The target is large ribosomal subunit protein bL9 from Acetivibrio thermocellus. The site in question consists of a lysine-bearing loop and a nearby helix that presents aromatic, polar and charged side chains. The binder is a helical miniprotein of 92 residues. All structures and outcomes here are computed predictions, and real binding may differ.

Target sequence: MKVILKEDVKGLGKKESLVEVSDGYARNFLIPKGLAVEATAANINIMQTKKEAEKNRKERELAQAKELAEKLKGIVVTLKAKAGENGKLFGSMTSKDVSDYLKKQHNLDIDKKKISLPESMKSLGTYEAEVKLYPGVSAKLTVKIEQE

Starting binder: SRLRRLVRAHRREARELKRRGIPINERLLDEVFELLDRALDGEISARIINELYAKLTRISEGDPPAEETRLVPKIYKVVDELKREYERAMSY

A model of the two together, with the target as the first chain:
């Protein structure tokens, strides 16, 4: 009997794959446990529609990430801070600070967890942060720290 | 018979998996093979067929290793064939 897996089954196949199995295995285990459905034309159509919707969602997410990466290339986030005589900051700059300034200055919502700052951000100057927007999509963000 | 040959082959595969240290359900598999031997020797009934399916399903529900998940459906296939032979013998 051919079935469509509803979950990953190790040793058998991955979620949403079509596999051939013995009738007893399907009827006594896979189907009653909700791990598979019979591969009828209706169930194959449902599976294909679901896969297409998931693909379209991932393509939209990827396109949005690429668009945001292009926007980040064209901007400089300027932070104002107090520094000593040698240009050394009195406090630390965090990825939360950079995230907040991105929202304030450029109206961009970027999760602080996706921003990686260089360790050297302890003085006035210009720095590059890395922003990971999506698997395989990242951008460099110019961060400028200036005397208040 | 070919079913006896299949049972012997699957029993051998289970023993090999045990030798490799794979954590199979040895106790239930031994019970399944014992019931298969009895069924092939002429002690086949609806109750024995249902018991074979129940034991194989218990193995499957126990989160078996991948190697056992590849073996168990082969044993189900033997039981499917025994069920078809039994039903044929009971038909009008």

At the start, binder helix 3 meets target Asn28, Phe29 and Lys33, and the following loop reaches target Lys10. Helix 4 runs from target Lys10 and Gly11 to Asp23, Gly24 and Tyr25. Each variant is made by editing the template, meaning the best binder so far.

## Variant 1

What does Tyr76Phe do in helix 4?

It is predicted to be beneficial, and this variant becomes the template. Either ring rests against target Gly24 and Tyr25, so the hydroxyl appears dispensable. Binder Thr69 loses contact with target Lys10. The contacts leave the gain unexplained, though a less polar ring may be easier to bury.

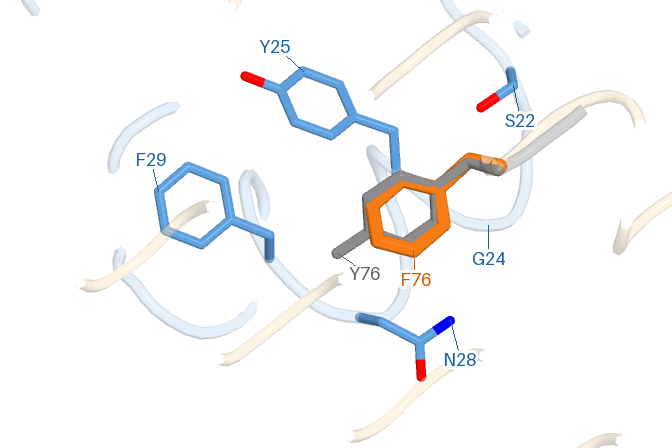
Tyr76Phe beside target Gly24 and Tyr25, with the old side chain gray, the new one orange and target residues blue. Dashes in these pictures mark polar contacts in a single prediction; the text counts only contacts that most of the models share.

## Variant 2

How do Thr57Leu, Glu61Gln and Phe76Ile fare together?

The variant is predicted to bind far more weakly. In the template, Thr57 grazes target Asn28 and Phe29, Glu61 forms a salt bridge with target Lys33, and Phe76 covers target Gly24 and Tyr25. The variant has no reliable placement. Losing a charge and a ring could both matter, but these effects cannot be separated.

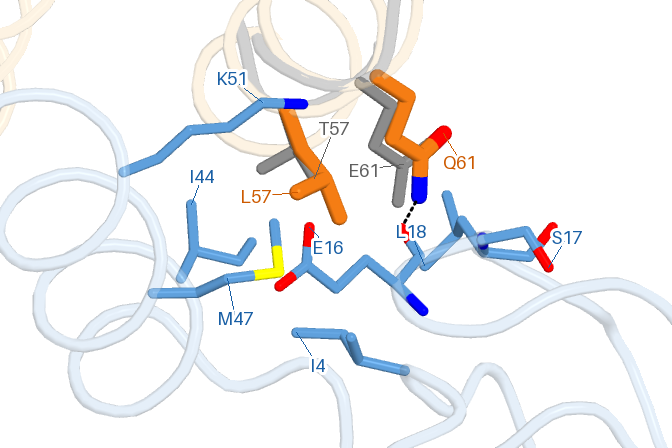
Glu61Gln and Thr57Leu near target Glu16, Leu18 and Met47, with the template laid onto the new pose.

## Variant 3

What about Thr57Asn alone, in helix 3?

This edit is predicted to be strongly deleterious. Threonine only brushes target Asn28 and Phe29, yet with asparagine the binder's position becomes uncertain. Such light contact explains little, although a more polar side chain may sit poorly beside the phenylalanine.

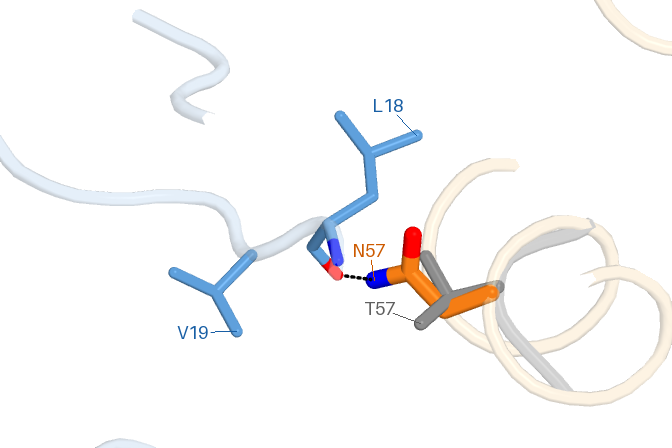
Thr57Asn near target Leu18 and Val19, with the template superposed on the new pose.

## Variant 4

Does Thr69Val in helix 4 make a difference?

It is predicted to be neutral, so the template keeps threonine. Valine, similar in shape, retains the contact with target Gly11 and adds one with Lys10. Meanwhile the backbone of binder Pro73 loses a hydrogen bond to target Ser22, and the changes may cancel.

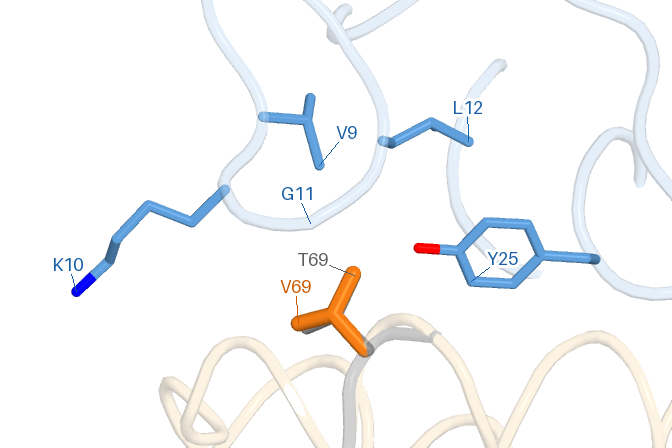
Thr69Val beside target Lys10, Gly11 and Tyr25.

## Variant 5

What follows from Glu81Asp, further along helix 4?

The binder is predicted to bind more tightly, and Asp81 joins the template. The edit shortens the side chain and preserves its negative charge. Neither residue touches the target consistently, so the contacts do not account for the gain.

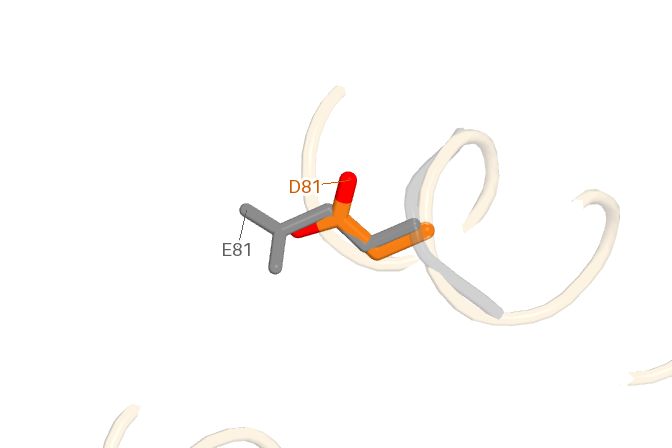
Glu81Asp, with no target residue close enough to be drawn.

## Variant 6

How does the binder respond to Ala66Asn, early in helix 4?

Much weaker binding is predicted. Alanine lies just within reach of target Lys10 and Gly11, while the asparagine variant has no dependable bound arrangement. A larger polar group may crowd this loop, or asparagine may support the helix less well.

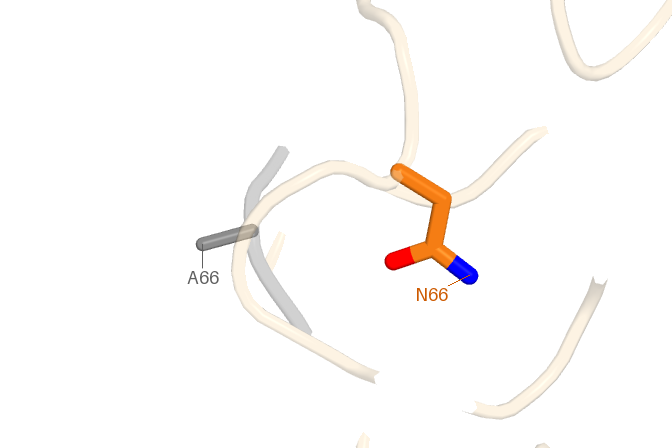
Ala66Asn with the template laid onto the new pose and no target residue near enough to draw.

## Variant 7

What happens with Tyr53His in helix 3?

The prediction is strongly deleterious. Tyrosine lies against target Asn28, and with histidine the complex cannot be modelled with confidence. The smaller, more polar ring perhaps offers too little surface to hold this edge of the interface.

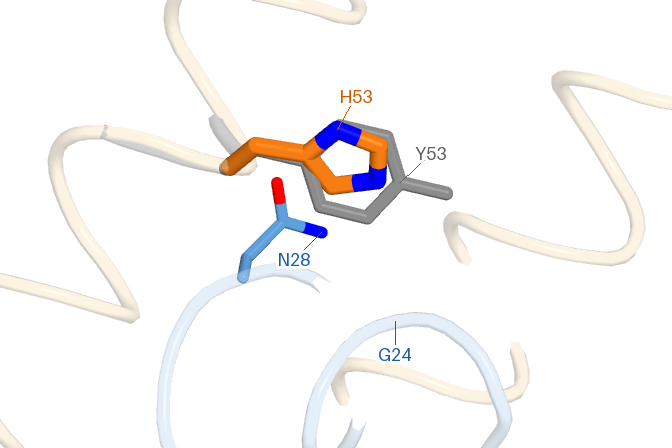
Tyr53His beside target Gly24 and Asn28.

## Variant 8

What comes of combining Glu61Asn, Asp63Trp and Phe76Ile?

Together they are predicted to weaken binding greatly. The edits remove the acids that pair with target Lys33 and Lys10, along with the ring on target Gly24 and Tyr25. No trustworthy pose emerges, and no single edit can be blamed.

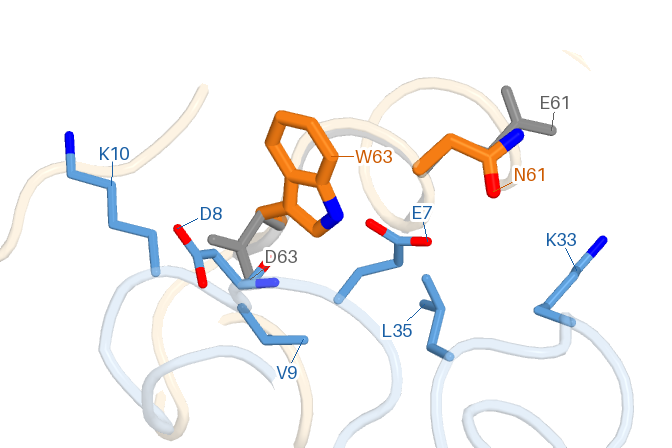
Asp63Trp and Glu61Asn near target Asp8, Lys10 and Lys33, with the template overlaid on the new pose.

## Variant 9

How does Ala66Gln compare with the template?

It is predicted to bind more weakly. Glutamine presses against target Lys10, which alanine only skims, and binder Thr57 gains contact with target Phe29. However, binder Asp63 loses its salt bridge to that lysine. Since asparagine also fares poorly, position 66 seems to suit a small residue.

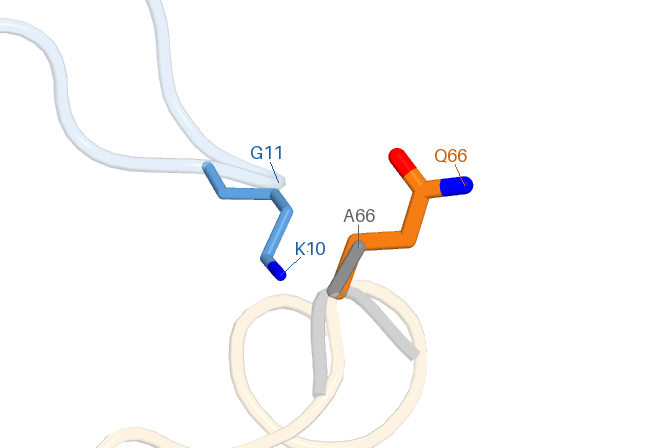
Ala66Gln beside target Lys10 and Gly11.

## Variant 10

What is the effect of Glu61Leu in helix 3?

It is predicted to be highly deleterious. Glutamate leans on target Phe29 and Lys33 while pairing with the lysine's charge. Leucine could supply only the nonpolar contact, and the variant's placement is unresolved. This single edit suggests that the acid matters, in keeping with the combinations that remove it.

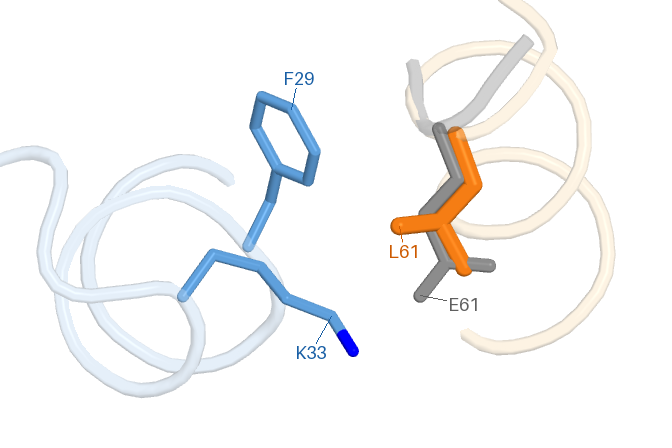
Glu61Leu beside target Phe29 and Lys33.

## Variant 11

Where do Thr57Trp, Asp63Gln and Pro73Phe lead?

They lead to far weaker predicted binding. In the template, Thr57 sits at the fringe of target Asn28 and Phe29, Asp63 pairs with target Lys10, and Pro73 meets target Ser22 and Tyr25. The variant has no credible docking position. Added bulk, the lost charge or both could be responsible.

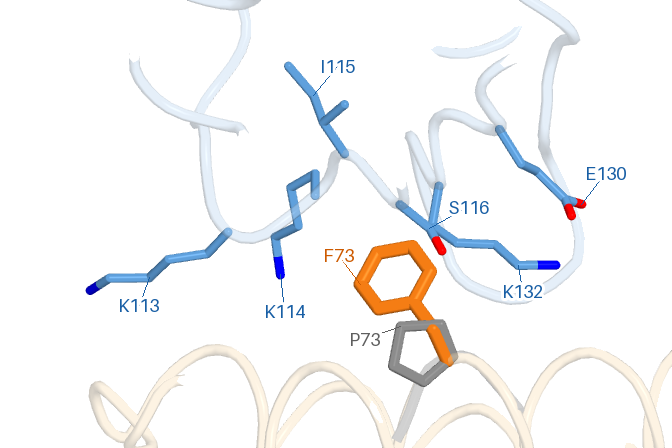
Pro73Phe near target Lys114, Ile115 and Ser116, with the template superposed on the new pose.

## Variant 12

What if Glu61Val, Lys77Ser and Asp80His are made at once?

The set is predicted to be severely deleterious. It replaces the partner of target Lys33, a lysine resting on target Ser22, and the aspartate that hydrogen-bonds to the backbone of target Asp23 and Gly24. The new pose is too uncertain to interpret. Given Glu61Leu, the edit at position 61 might suffice to explain this.

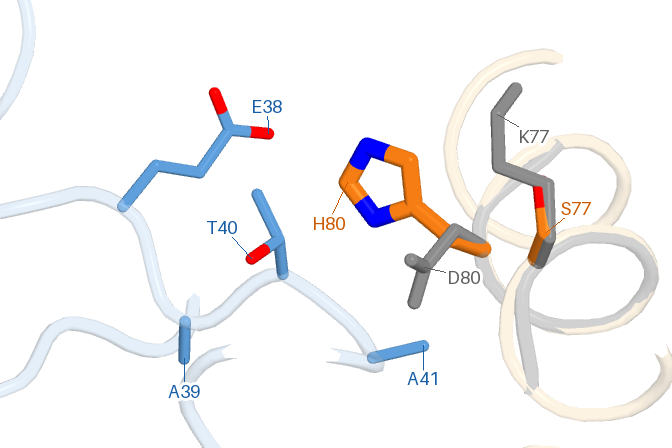
Asp80His and Lys77Ser near target Glu38 to Ala41, with the template laid onto the new pose.

## Variant 13

How do Glu26Ala, Pro65Thr and Pro73His turn out?

This variant is predicted to bind more tightly, and all three edits enter the template. Binder position 26, in helix 2, has no lasting target contact before or after. In the binder loop, Pro65 grazes target Lys10, whereas Thr65 makes no consistent contact.

Binder Pro73 rests on target Tyr25 and hydrogen-bonds through its own backbone to target Ser22. His73 spreads across target Val21, Ser22 and Tyr25 and bonds to the serine's backbone. Elsewhere, binder Tyr53 reaches target Gly24, binder Thr57 settles on target Phe29, and binder Asp80 gains a hydrogen bond to target Ser22. Histidine, a flat ring able to hydrogen-bond, is a plausible source of the gain, but no variant tests Pro73His alone.

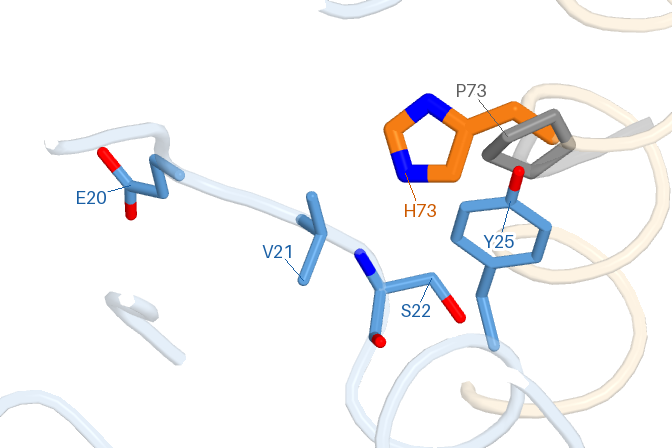
Pro73His beside target Glu20, Val21, Ser22 and Tyr25.

## Variant 14

What does Thr69Val do on this template?

The prediction is again neutral, and Thr69 stays. Both side chains touch target Lys10 and Gly11, but valine lacks threonine's hydrogen bond to the lysine's backbone. Compensation may come from binder Pro64, whose backbone now bonds to target Lys10, and binder Asp80, which now lies against target Asp23.

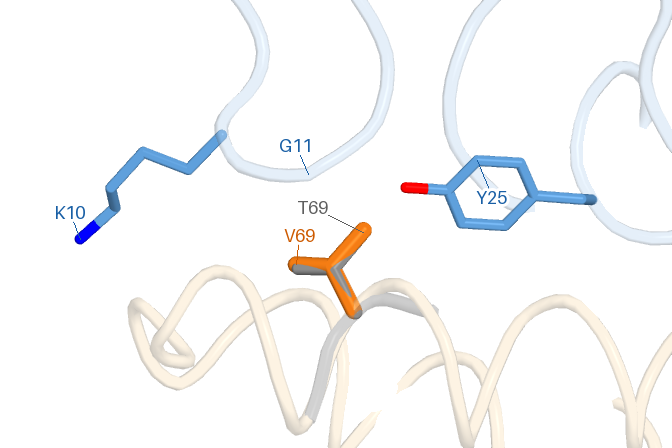
Thr69Val with target Lys10, Gly11 and Tyr25.

## Variant 15

How does Asp80Glu in helix 4 fare?

It is predicted to be strongly deleterious. Glutamate keeps the hydrogen bonds to the backbone of target Asp23 and Gly24 and lies against Ser22 and Asp23. However, it loses the bond to the serine and brings its charge close to the target's aspartate. Binder Tyr53, Thr57 and Thr69 also lose contact with target Gly24, Phe29 and Gly11, respectively. The extra length probably adds repulsion and shifts the binder.

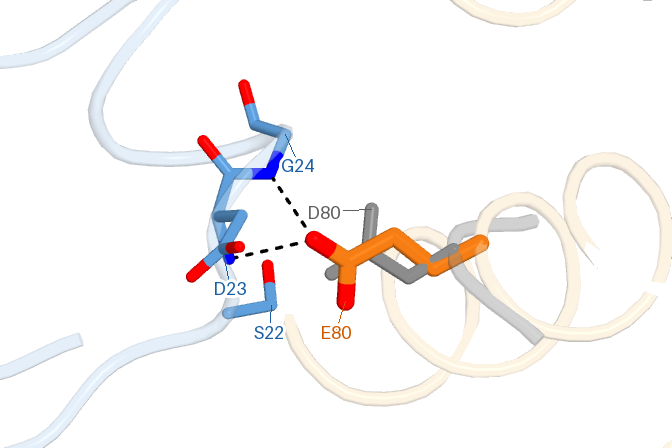
Asp80Glu beside target Ser22, Asp23 and Gly24.

## Variant 16

What results from Ser60Met, Phe76Ala and Asp80Lys?

Binding is predicted to be much weaker. The edits enlarge a small residue against target Phe29, strip the ring from target Gly24 and Tyr25, and reverse the charge facing target Ser22 to Gly24. The binder can no longer be placed reliably, and any of the three could contribute.

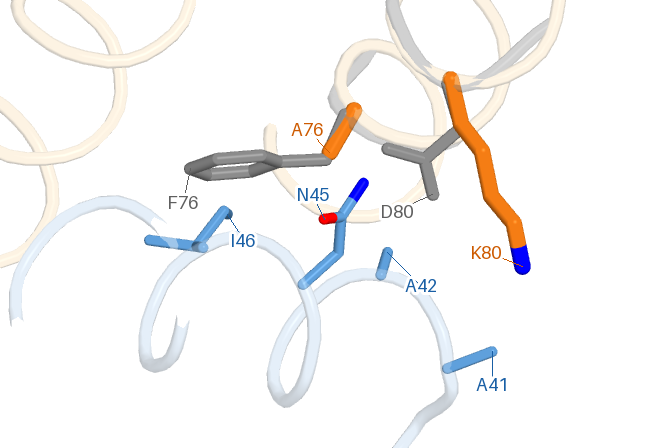
Phe76Ala and Asp80Lys near target Ala42, Asn45 and Ile46, with the template overlaid on the new pose.

## Variant 17

What does His73Gln change?

The variant is predicted to bind more weakly, so histidine remains. Glutamine preserves the hydrogen bond to the backbone of target Ser22 and the contacts with Val21 and Tyr25, but no longer rests against the serine. Binder Asp80 trades its bond to target Ser22 for contact with Asp23, while binder Thr57 and Thr69 release target Phe29 and Gly11. The ring's shape thus seems to matter beyond its hydrogen bond.

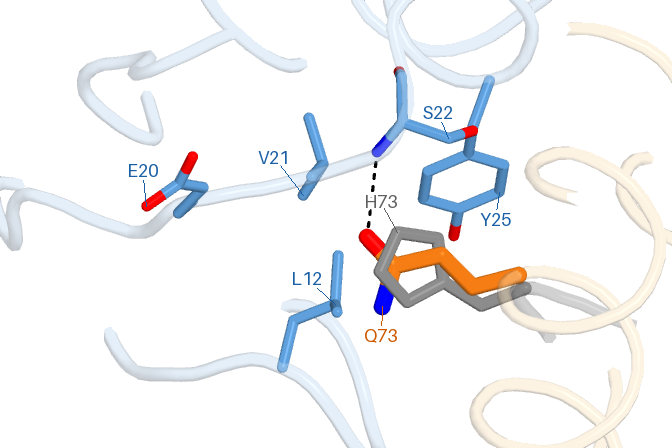
His73Gln beside target Val21, Ser22 and Tyr25.

## The resulting design

The best design overall is variant 13, carrying Glu26Ala, Pro65Thr, Pro73His, Tyr76Phe and Glu81Asp. It is predicted to bind far more tightly than the starting binder, with a confidently modelled interface.

Final binder: SRLRRLVRAHRREARELKRRGIPINARLLDEVFELLDRALDGEISARIINELYAKLTRISEGDPTAEETRLVHKIFKVVDDLKREYERAMSY

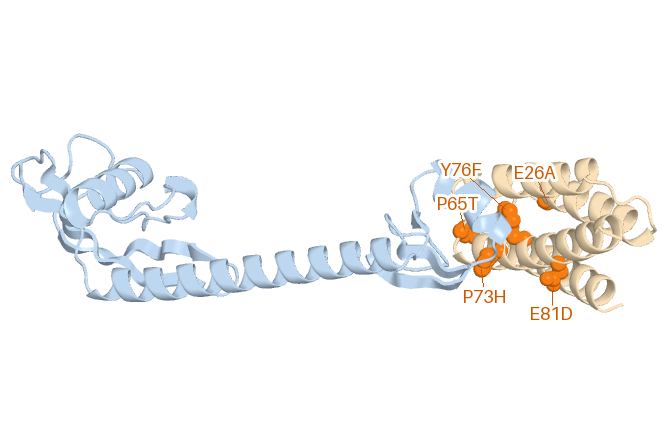
The whole final complex, with the target pale blue, the binder pale orange and side chains that differ from the start as orange spheres.

What does this target want from a binder?

Along binder helix 4, the predictions favor histidine at 73 against target Val21, Ser22 and Tyr25, and phenylalanine at 76 over target Gly24 and Tyr25. They favor aspartate at 80, where a short acid can meet the backbone at the start of the target helix. Position 69 accepts threonine or valine beside the target loop.

In helix 3 and the following loop, the predictions favor tyrosine at 53, threonine at 57, and acids at 61 and 63 to pair with target Lys33 and Lys10. The case for binder Asp63, like that for a small residue at 60, is less direct, because neither position is edited alone. The changes they disfavor are removing the charge at 61, lengthening the acid at 80, putting histidine at 53, and placing an amide side chain at 57, 66 or 73.